# A helical minibinder against ribose 5-phosphate isomerase B

Ribose 5-phosphate isomerase B is a bacterial enzyme that interconverts ribose 5-phosphate and ribulose 5-phosphate.

Target sequence: MRIVIGTDHAGVDLQRSLRKALQEEGHKIIDVGARDHKPVDYPDYAAAVGRMIQRGRADRGVLICGSGVGASIAANKLSGIRAGLCHDSYSARQGVEHDDMNVLVLGARVIGVELARQLLKVFVDAKFSGEERHRRRVEKISHLEQASQPESDKVSVEKTA

Starting binder, 79 residues: SLEEEERRLLKRFVRRVKYAFEAFEEELEVAFEMAEELGQSPEELLRYVMSLFKEFVEDLRDTYESEERKFRRVRRRNQ

A model of the two together, with the target as the first chain:
């Protein structure tokens, strides 16, 4: 599987450990996040991860920051991105199986490397069920995204360049 | 068989090396895209690319060390 990972400065050490583990399992890992401990803005990495998935350059994404809360909020602003902040195996698996979750978000200050490895494996191994009720609910989520983006706001921003 | 095991280990090694090269190419493309979007200086971009390359080399080294140990173990059993 092609997995894109994005981290801020808080997630760098955890990302390095997870990268090695996933590569050993035979996955292709694309890291688009911070590579040192200097402070950076997590929305930039959340957007990079989301765009990789939107453009078909990766299959699933992982976002790591201090708590994971802000990264999950930012990622979910991108259309077609379904990010879940999951620190338990049930949520990490069910989010994929029922909600077609395509981005797992982790808090480097919340969990240790061994739990993160387990959650990543569960997330990567899980498959969307494809059941009609689950497809219908995911489609409703997509409609919410479209209804929330009025075109006039985009035009105003572009005119002030 | 031992020959089949050796063939599987070689295929695994080749796949991991190919994935490392493919990932590095994608990481470069994203780094260039982000630099343009964020207005990074050439110095900031170069520093990031150099760290990216360092991690790529480390990935190849780790792959070699991990897989070479497995190859040696298989060949010793064949002797």
């Amino acid at each position: 599987m092609r997995i894109v990972i994005g981290t801020d400065h808080a997630g760098v050490d955890l990302q390095r450990s997870l990268r090695k583990a996933l590569q050993e399992e035979g996955h292709k890992i694309i890291d688009v996040g911070a590579r040192d401990h200097k402070p950076v803005d997590y929305p930039d990495y959340a957007a990079a991860v989301g765009r990789m998935i939107q453009r078909g350059r990766a299959d699933r994404g992982v976002l790591i920051c201090g708590s994971g809360v802000g990264a999950s909020i930012a990622a979910n602003k991108l259309s077609g991105i379904r990010a879940g902040l999951c620190h338990d195996s049930y949520s990490a698996r069910q989010g994929v199986e029922h909600d077609d979750m395509n981005v797992l978000v982790l808090g480097a200050r919340v969990i240790g490397v061994e739990l993160a490895r387990q959650l990543l494996k569960v997330f990567v191994d899980a498959k969307f069920s494809g059941e009609e009720r689950h497809r219908r609910r995911v489609e409703k989520i997509s409609h919410l995204e479209q209804a929330s983006q009025p075109e006039s706001d985009k035009v105003s921003v572009e005119k002030t360049a | 068989s031992l020959e089949e095991e050796e063939r599987r280990l070689l295929k695994r090694f080749v796949r991991r090396v190919k994935y490392a090269f493919e990932a590095f190419e994608e990481e470069l493309e994203v780094a260039f895209e982000m630099a343009e979007e964020l207005g990074q200086s050439p110095e900031e971009l170069l520093r990031y690319v150099m760290s990216l390359f360092k991690e790529f080399v480390e990935d190849l080294r780790d792959t070699y060390e991990s897989e070479e140990r497995k190859f040696r173990r298989v060949r010793r059993r064949n002797q």

The site centres on a target strand, Lys28 to Asp31, and the following loop, which carries Val32 and Arg35. On one side, a helix presents Arg16, Arg19, Lys20 and Glu24. On the other lie Arg51, Met52, Arg55 and Arg57. The binder meets this surface with two helices.

All structures and binding effects described here are model predictions, not experimental findings. Each mutant is made from, and compared with, the current lead, initially the starting binder. Replacements are always in the binder.

## Glu27 to Lys, Glu33 to Asp, Tyr48 to Phe

Replacing Glu27 with Lys, Glu33 with Asp and Tyr48 with Phe is predicted to be severely deleterious. In the current lead, Glu27 of the first helix rests on target Ile30 and Asp31 and hydrogen-bonds to the Asp31 backbone, while Glu33 pairs with target Arg55 and Arg57. Tyr48, on the second helix, hydrogen-bonds to target Gly33 and Arg35. The mutant cannot be placed reliably, so charge reversal, shorter reach and the missing hydroxyl all remain possible causes.

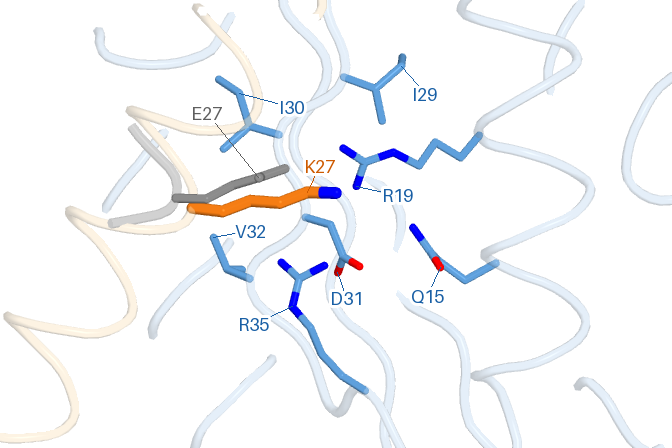
Binder Glu27 to Lys, overlaid on the earlier pose near target Ile30, Asp31 and Arg35, with the old side chain gray, the new one orange and target residues blue. These views use one predicted model apiece and draw its polar contacts as dashes; the discussion ignores those that don't recur across predictions.

## Ala23 to Gln, Glu55 to Asp

Ala23 to Gln with Glu55 to Asp ranks far worse. Binder Ala23 only grazes the target strand at Lys28 to Ile30, and Glu55, on the second helix, forms salt bridges with target Arg16 and Arg35. No dependable pose emerges for the mutant. Glutamine may crowd the strand, or aspartate may fall short of its partners.

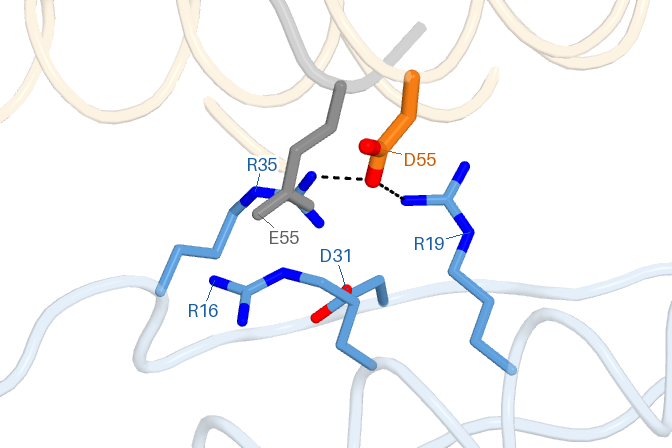
Binder Glu55 to Asp, with target Arg16, Arg19, Asp31 and Arg35.

## Tyr48 to Ile, Glu55 to Leu, Asp59 to Leu

Changing Tyr48 to Ile, and both Glu55 and Asp59 to Leu, is predicted to diminish binding. Binder Ile48 loses the tyrosine's hydrogen bonds and hardly reaches target Arg35. Leu55 gives up its salt bridges, and Leu59 merely leans on target Gln23, where aspartate hydrogen-bonded to it and paired with Arg19. Hydrocarbon side chains seem poor partners for this arginine-rich patch.

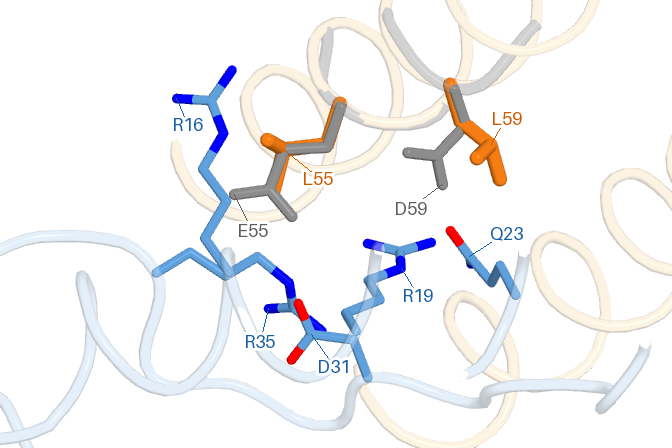
Binder Glu55 to Leu and Asp59 to Leu, with target Arg16, Arg19, Gln23 and Arg35.

## Glu26 to Leu, Tyr48 to Phe, Glu55 to Asp

The combination of Glu26 to Leu, Tyr48 to Phe and Glu55 to Asp is predicted to be neutral and is not kept. Binder Leu26 trades a salt bridge with target Arg57 for packing against Arg57 and Met52, still touching Ile30. Phe48 stays on target Arg35 without hydrogen bonds, and Asp55 retains the Arg35 bridge but loses Arg16.

Since Phe48 and Asp55 are accommodated here, suspicion for the earlier losses shifts to the replacements that accompanied them.

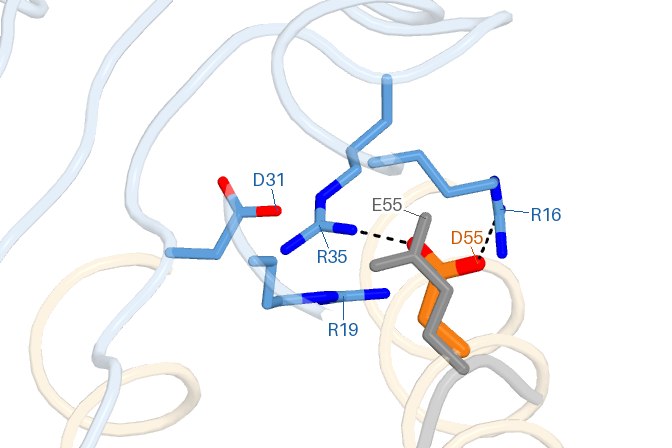
Binder Glu55 to Asp beside target Arg16, Arg19, Asp31 and Arg35.

## Glu22 to Leu, Glu33 to Phe

Glu22 to Leu plus Glu33 to Phe is predicted to be highly damaging. Both acids lie on the binder's first helix, where Glu22 pairs with target Lys28 and Glu33 with target Arg55 and Arg57. The mutant's position is uncertain, plausibly because these basic groups lose their countercharges.

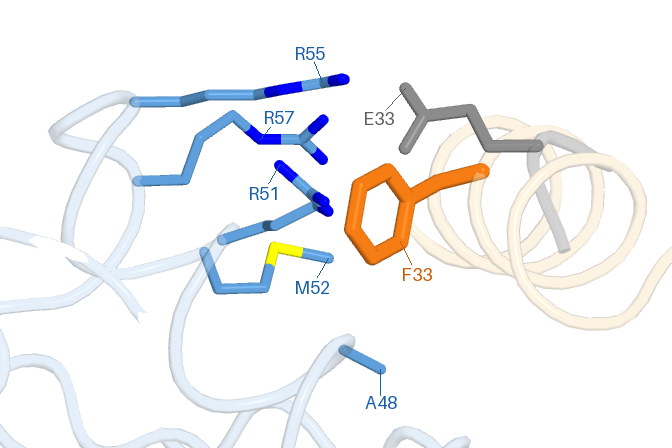
Binder Glu33 to Phe among target Arg51, Met52, Arg55 and Arg57.

## Glu27 to Tyr, Asp59 to Tyr

With tyrosine replacing both Glu27 and Asp59, the binder ranks much worse. Neither ring can supply the negative charge of the acid it replaces, Glu27 against the target strand or Asp59 beside target Arg19 and Gln23. Bulk may matter too, but there is no trustworthy pose to inspect.

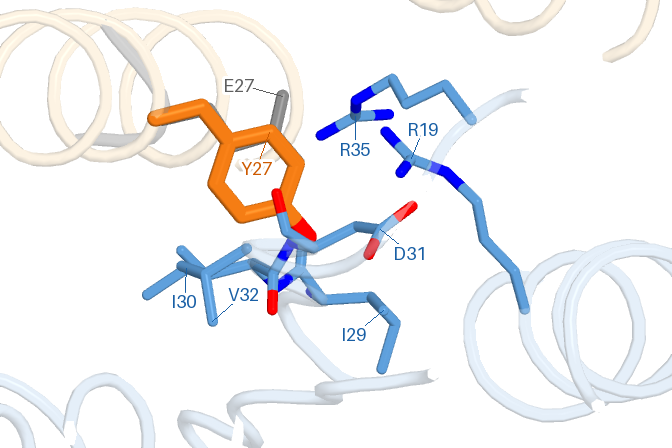
Binder Glu27 to Tyr, overlaid on the earlier pose near target Ile30, Asp31 and Arg35.

## Glu26 to Asp, Leu52 to Ile

Glu26 to Asp together with Leu52 to Ile is predicted to be beneficial. Binder Asp26 keeps the contacts with target Ile30 and Arg57, and adds a salt bridge to Lys28 and packing on Met52. Ile52, on the second helix, lies against target Arg35 as leucine did. The shorter acid may sit better between the two basic residues, although its contribution is not isolated. This mutant becomes the current lead.

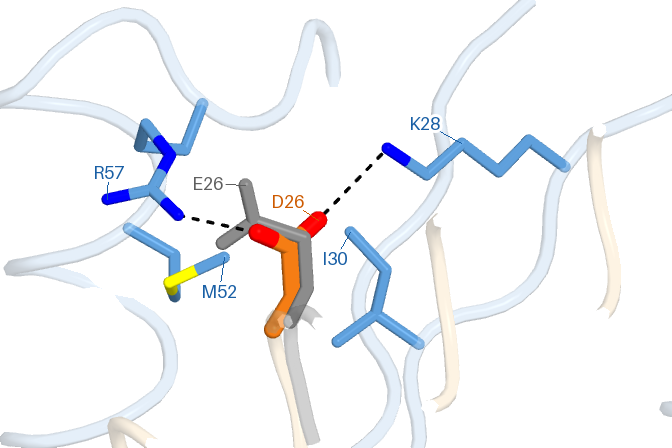
Binder Glu26 to Asp, with target Lys28, Ile30, Met52 and Arg57.

## Arg16 to Leu, Glu27 to Asp, Arg47 to Met

A mutant carrying Arg16 to Leu, Glu27 to Asp and Arg47 to Met is predicted to be very harmful. In the current lead, binder Glu27 also pairs with target Arg35. Asp27 keeps that bridge and adds target Arg19, but loses its packing and backbone hydrogen bond on the strand. The pose shifts, and binder Arg12 and Leu16 no longer engage target Glu24. Met47 removes a like-charge approach to target Lys38 but finds no lasting partner.

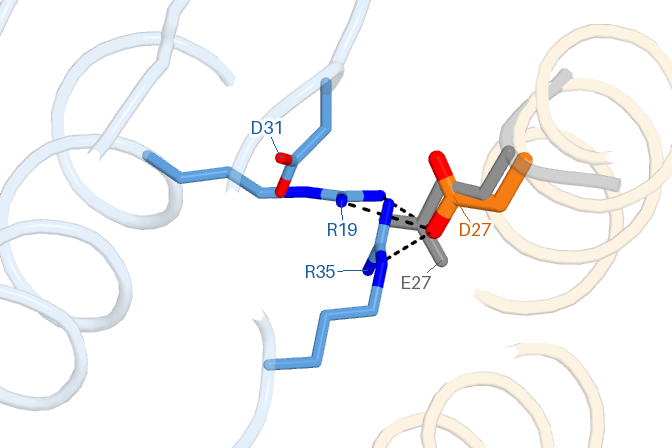
Binder Glu27 to Asp near target Arg19, Asp31 and Arg35, with the old binder overlaid on the new pose.

## Glu29 to Asn, Lys70 to Leu

Replacing Glu29 with Asn and Lys70 with Leu is predicted to be tolerated, with no gain, so the current lead stays. Binder Glu29 paired with target Arg57, and Lys70 with target Glu24, whereas neither replacement holds a contact. The bridges from binder Arg12 and Arg16 to Glu24 also lapse. These ion pairs apparently contribute little, perhaps because water competes for them.

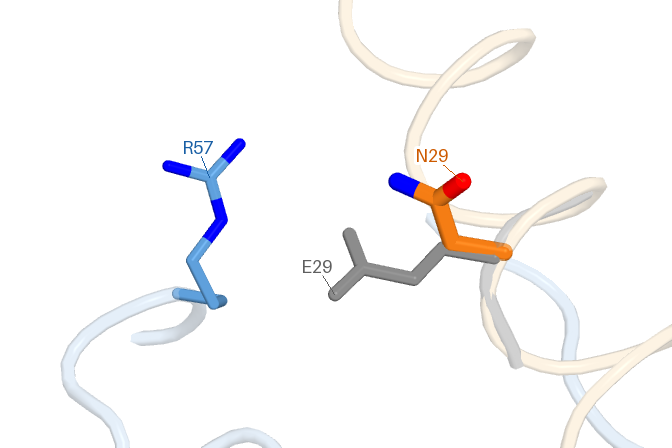
Binder Glu29 to Asn beside target Arg57.

## Glu27 to Asp, Glu37 to Gln

Glu27 to Asp with Glu37 to Gln is predicted to diminish binding sharply. Binder Gln37 reduces a salt bridge with target Arg51 to a hydrogen bond. Asp27 again pairs with target Arg19 and Arg35 while releasing Ile30 and Asp31, and contacts to target Glu24 are lost. The repetition suggests that charge alone is insufficient here, and that glutamate's extra methylene lets it grip the strand.

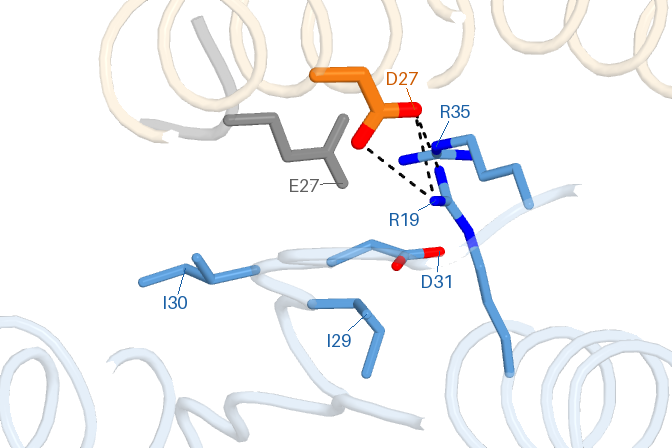
Binder Glu27 to Asp, with target Arg19, Ile30, Asp31 and Arg35.

## Tyr19 to His, Glu27 to His

Histidine in place of both Tyr19 and Glu27 ranks far below the current lead. Binder Tyr19, on the first helix, covers target Gly26, His27 and Lys28. The mutant has no well-defined placement. A largely uncharged imidazole seems unlikely to reproduce binder Glu27's pairing with target Arg35, though either replacement could contribute.

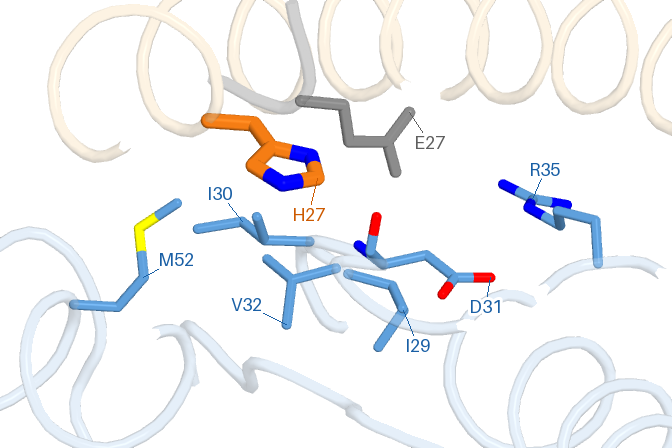
Binder Glu27 to His near target Ile30, Asp31, Val32 and Arg35.

## Glu27 to Tyr, Tyr48 to His

Glu27 to Tyr combined with Tyr48 to His is predicted to be strongly deleterious. Both original binder residues hydrogen-bond to the target backbone, at Asp31 and Gly33 respectively, and both touch target Arg35. Disturbing them together may explain why no convincing complex is obtained.

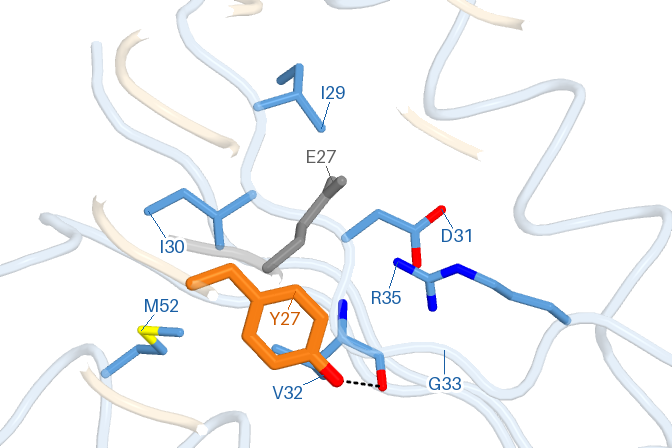
Binder Glu27 to Tyr, with target Ile30, Asp31, Gly33 and Arg35.

## Ala23 to Ile, Asp26 to Met, Glu29 to Gln

Introducing Ala23 to Ile, Asp26 to Met and Glu29 to Gln is predicted to be markedly damaging. Binder Ile23 extends its packing from target Lys28 to Ile29. Met26 touches target Ile30, Met52 and Arg57 but forms no salt bridges, and Gln29 loses its bridge to Arg57. Binder Tyr19 slips off target Gly26 and His27.

Mutants lacking either acid alone were tolerated, so likelier causes are their joint removal or extra bulk at binder position 23.

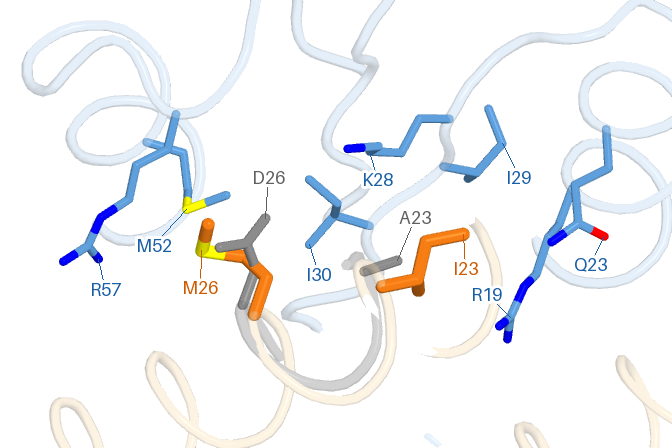
Binder Asp26 to Met and Ala23 to Ile, with target Lys28, Ile29, Ile30, Met52 and Arg57.

## Arg8 to Ala, Ser51 to Leu, Glu55 to Asp

Arg8 to Ala, Ser51 to Leu and Glu55 to Asp are together predicted to boost binding, and the mutant becomes the current lead. Binder position 8 has no persistent target contact either way. Leu51, on the second helix, packs on target Asp36 as well as Arg35, which serine already touched. Asp55 keeps the current bridges to target Arg19 and Arg35 and adds Arg16, while binder Arg47 gains a bridge to target Asp36.

Asp55 also appeared in neutral and much poorer mutants, so any benefit from it probably depends on context, perhaps on the nearby leucine.

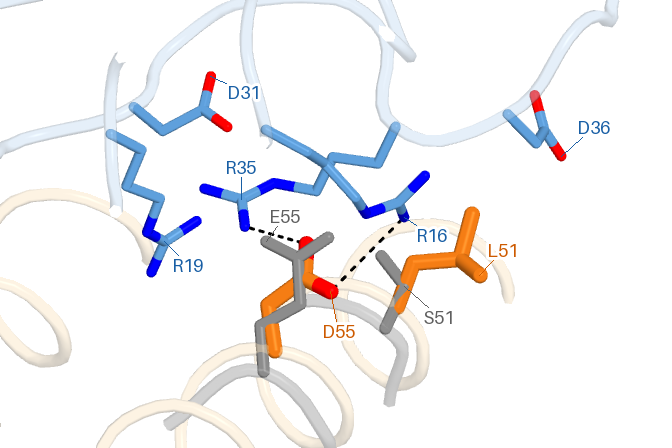
Binder Glu55 to Asp and Ser51 to Leu, with target Arg16, Arg19, Arg35 and Asp36.

## Tyr19 to Asn, Val30 to Asn

Asparagine replacing Tyr19 and Val30 is predicted to be harmless but no improvement, and is not carried forward. Binder Asn19 exchanges the ring's broad coverage for a hydrogen bond to the target Gly26 backbone, while still touching Lys28. Asn30, close to valine in size, keeps packing on target Val32 and Met52. Neither position appears to demand a hydrophobic side chain.

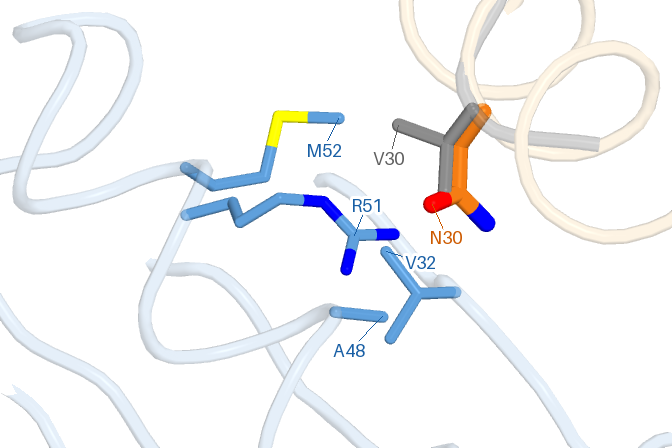
Binder Val30 to Asn among target Val32, Ala48, Arg51 and Met52.

## Tyr19 to Asn, Lys70 to Arg

Tyr19 to Asn with Lys70 to Arg ranks level with the current lead, which is retained. Binder Asn19 again hydrogen-bonds to target Gly26 and touches Lys28, and Arg70 preserves lysine's salt bridge with target Glu24. Both appear to be even exchanges.

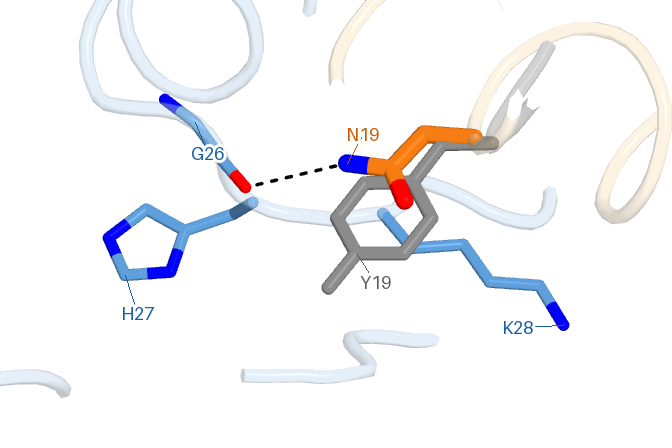
Binder Tyr19 to Asn, with target Gly26, His27 and Lys28.

## What the target asks of a binder

The best design carries Arg8 to Ala, Glu26 to Asp, Ser51 to Leu, Leu52 to Ile and Glu55 to Asp. It ranks better than the starting binder, and its interface is predicted with confidence.

Final binder: SLEEEERALLKRFVRRVKYAFEAFEDELEVAFEMAEELGQSPEELLRYVMLIFKDFVEDLRDTYESEERKFRRVRRRNQ

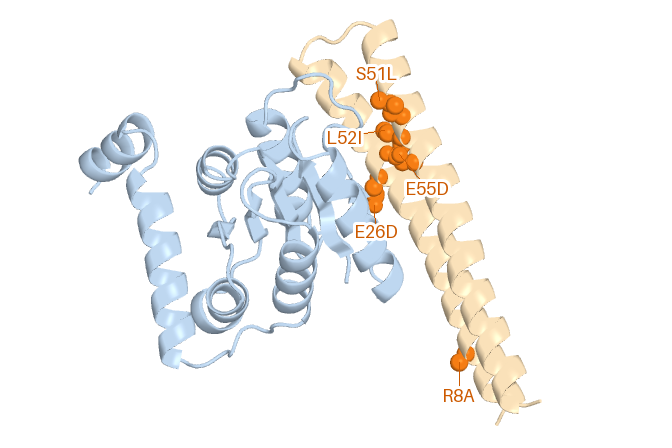
The final complex, with the target pale blue, the binder pale orange and the side chains that differ from the start as orange spheres.

The predictions favor acids matched in length to this largely basic site. Foremost is binder Glu27, which spans the target strand and Arg35. Every mutant replacing it fares far worse, although each has other replacements too. The best design also places binder Asp26 between target Lys28 and Arg57, Glu33 against Arg55, and Asp55 and Asp59 by the arginines around Arg19.

Around target Arg35, the predictions favor packing from an aromatic residue at binder position 48 and aliphatic ones at 51 and 52. Binder positions 19, 29, 30 and 70 appear more permissive. They argue against enlarging binder Ala23, shortening or otherwise replacing Glu27, and exchanging several acids for hydrophobic residues at once.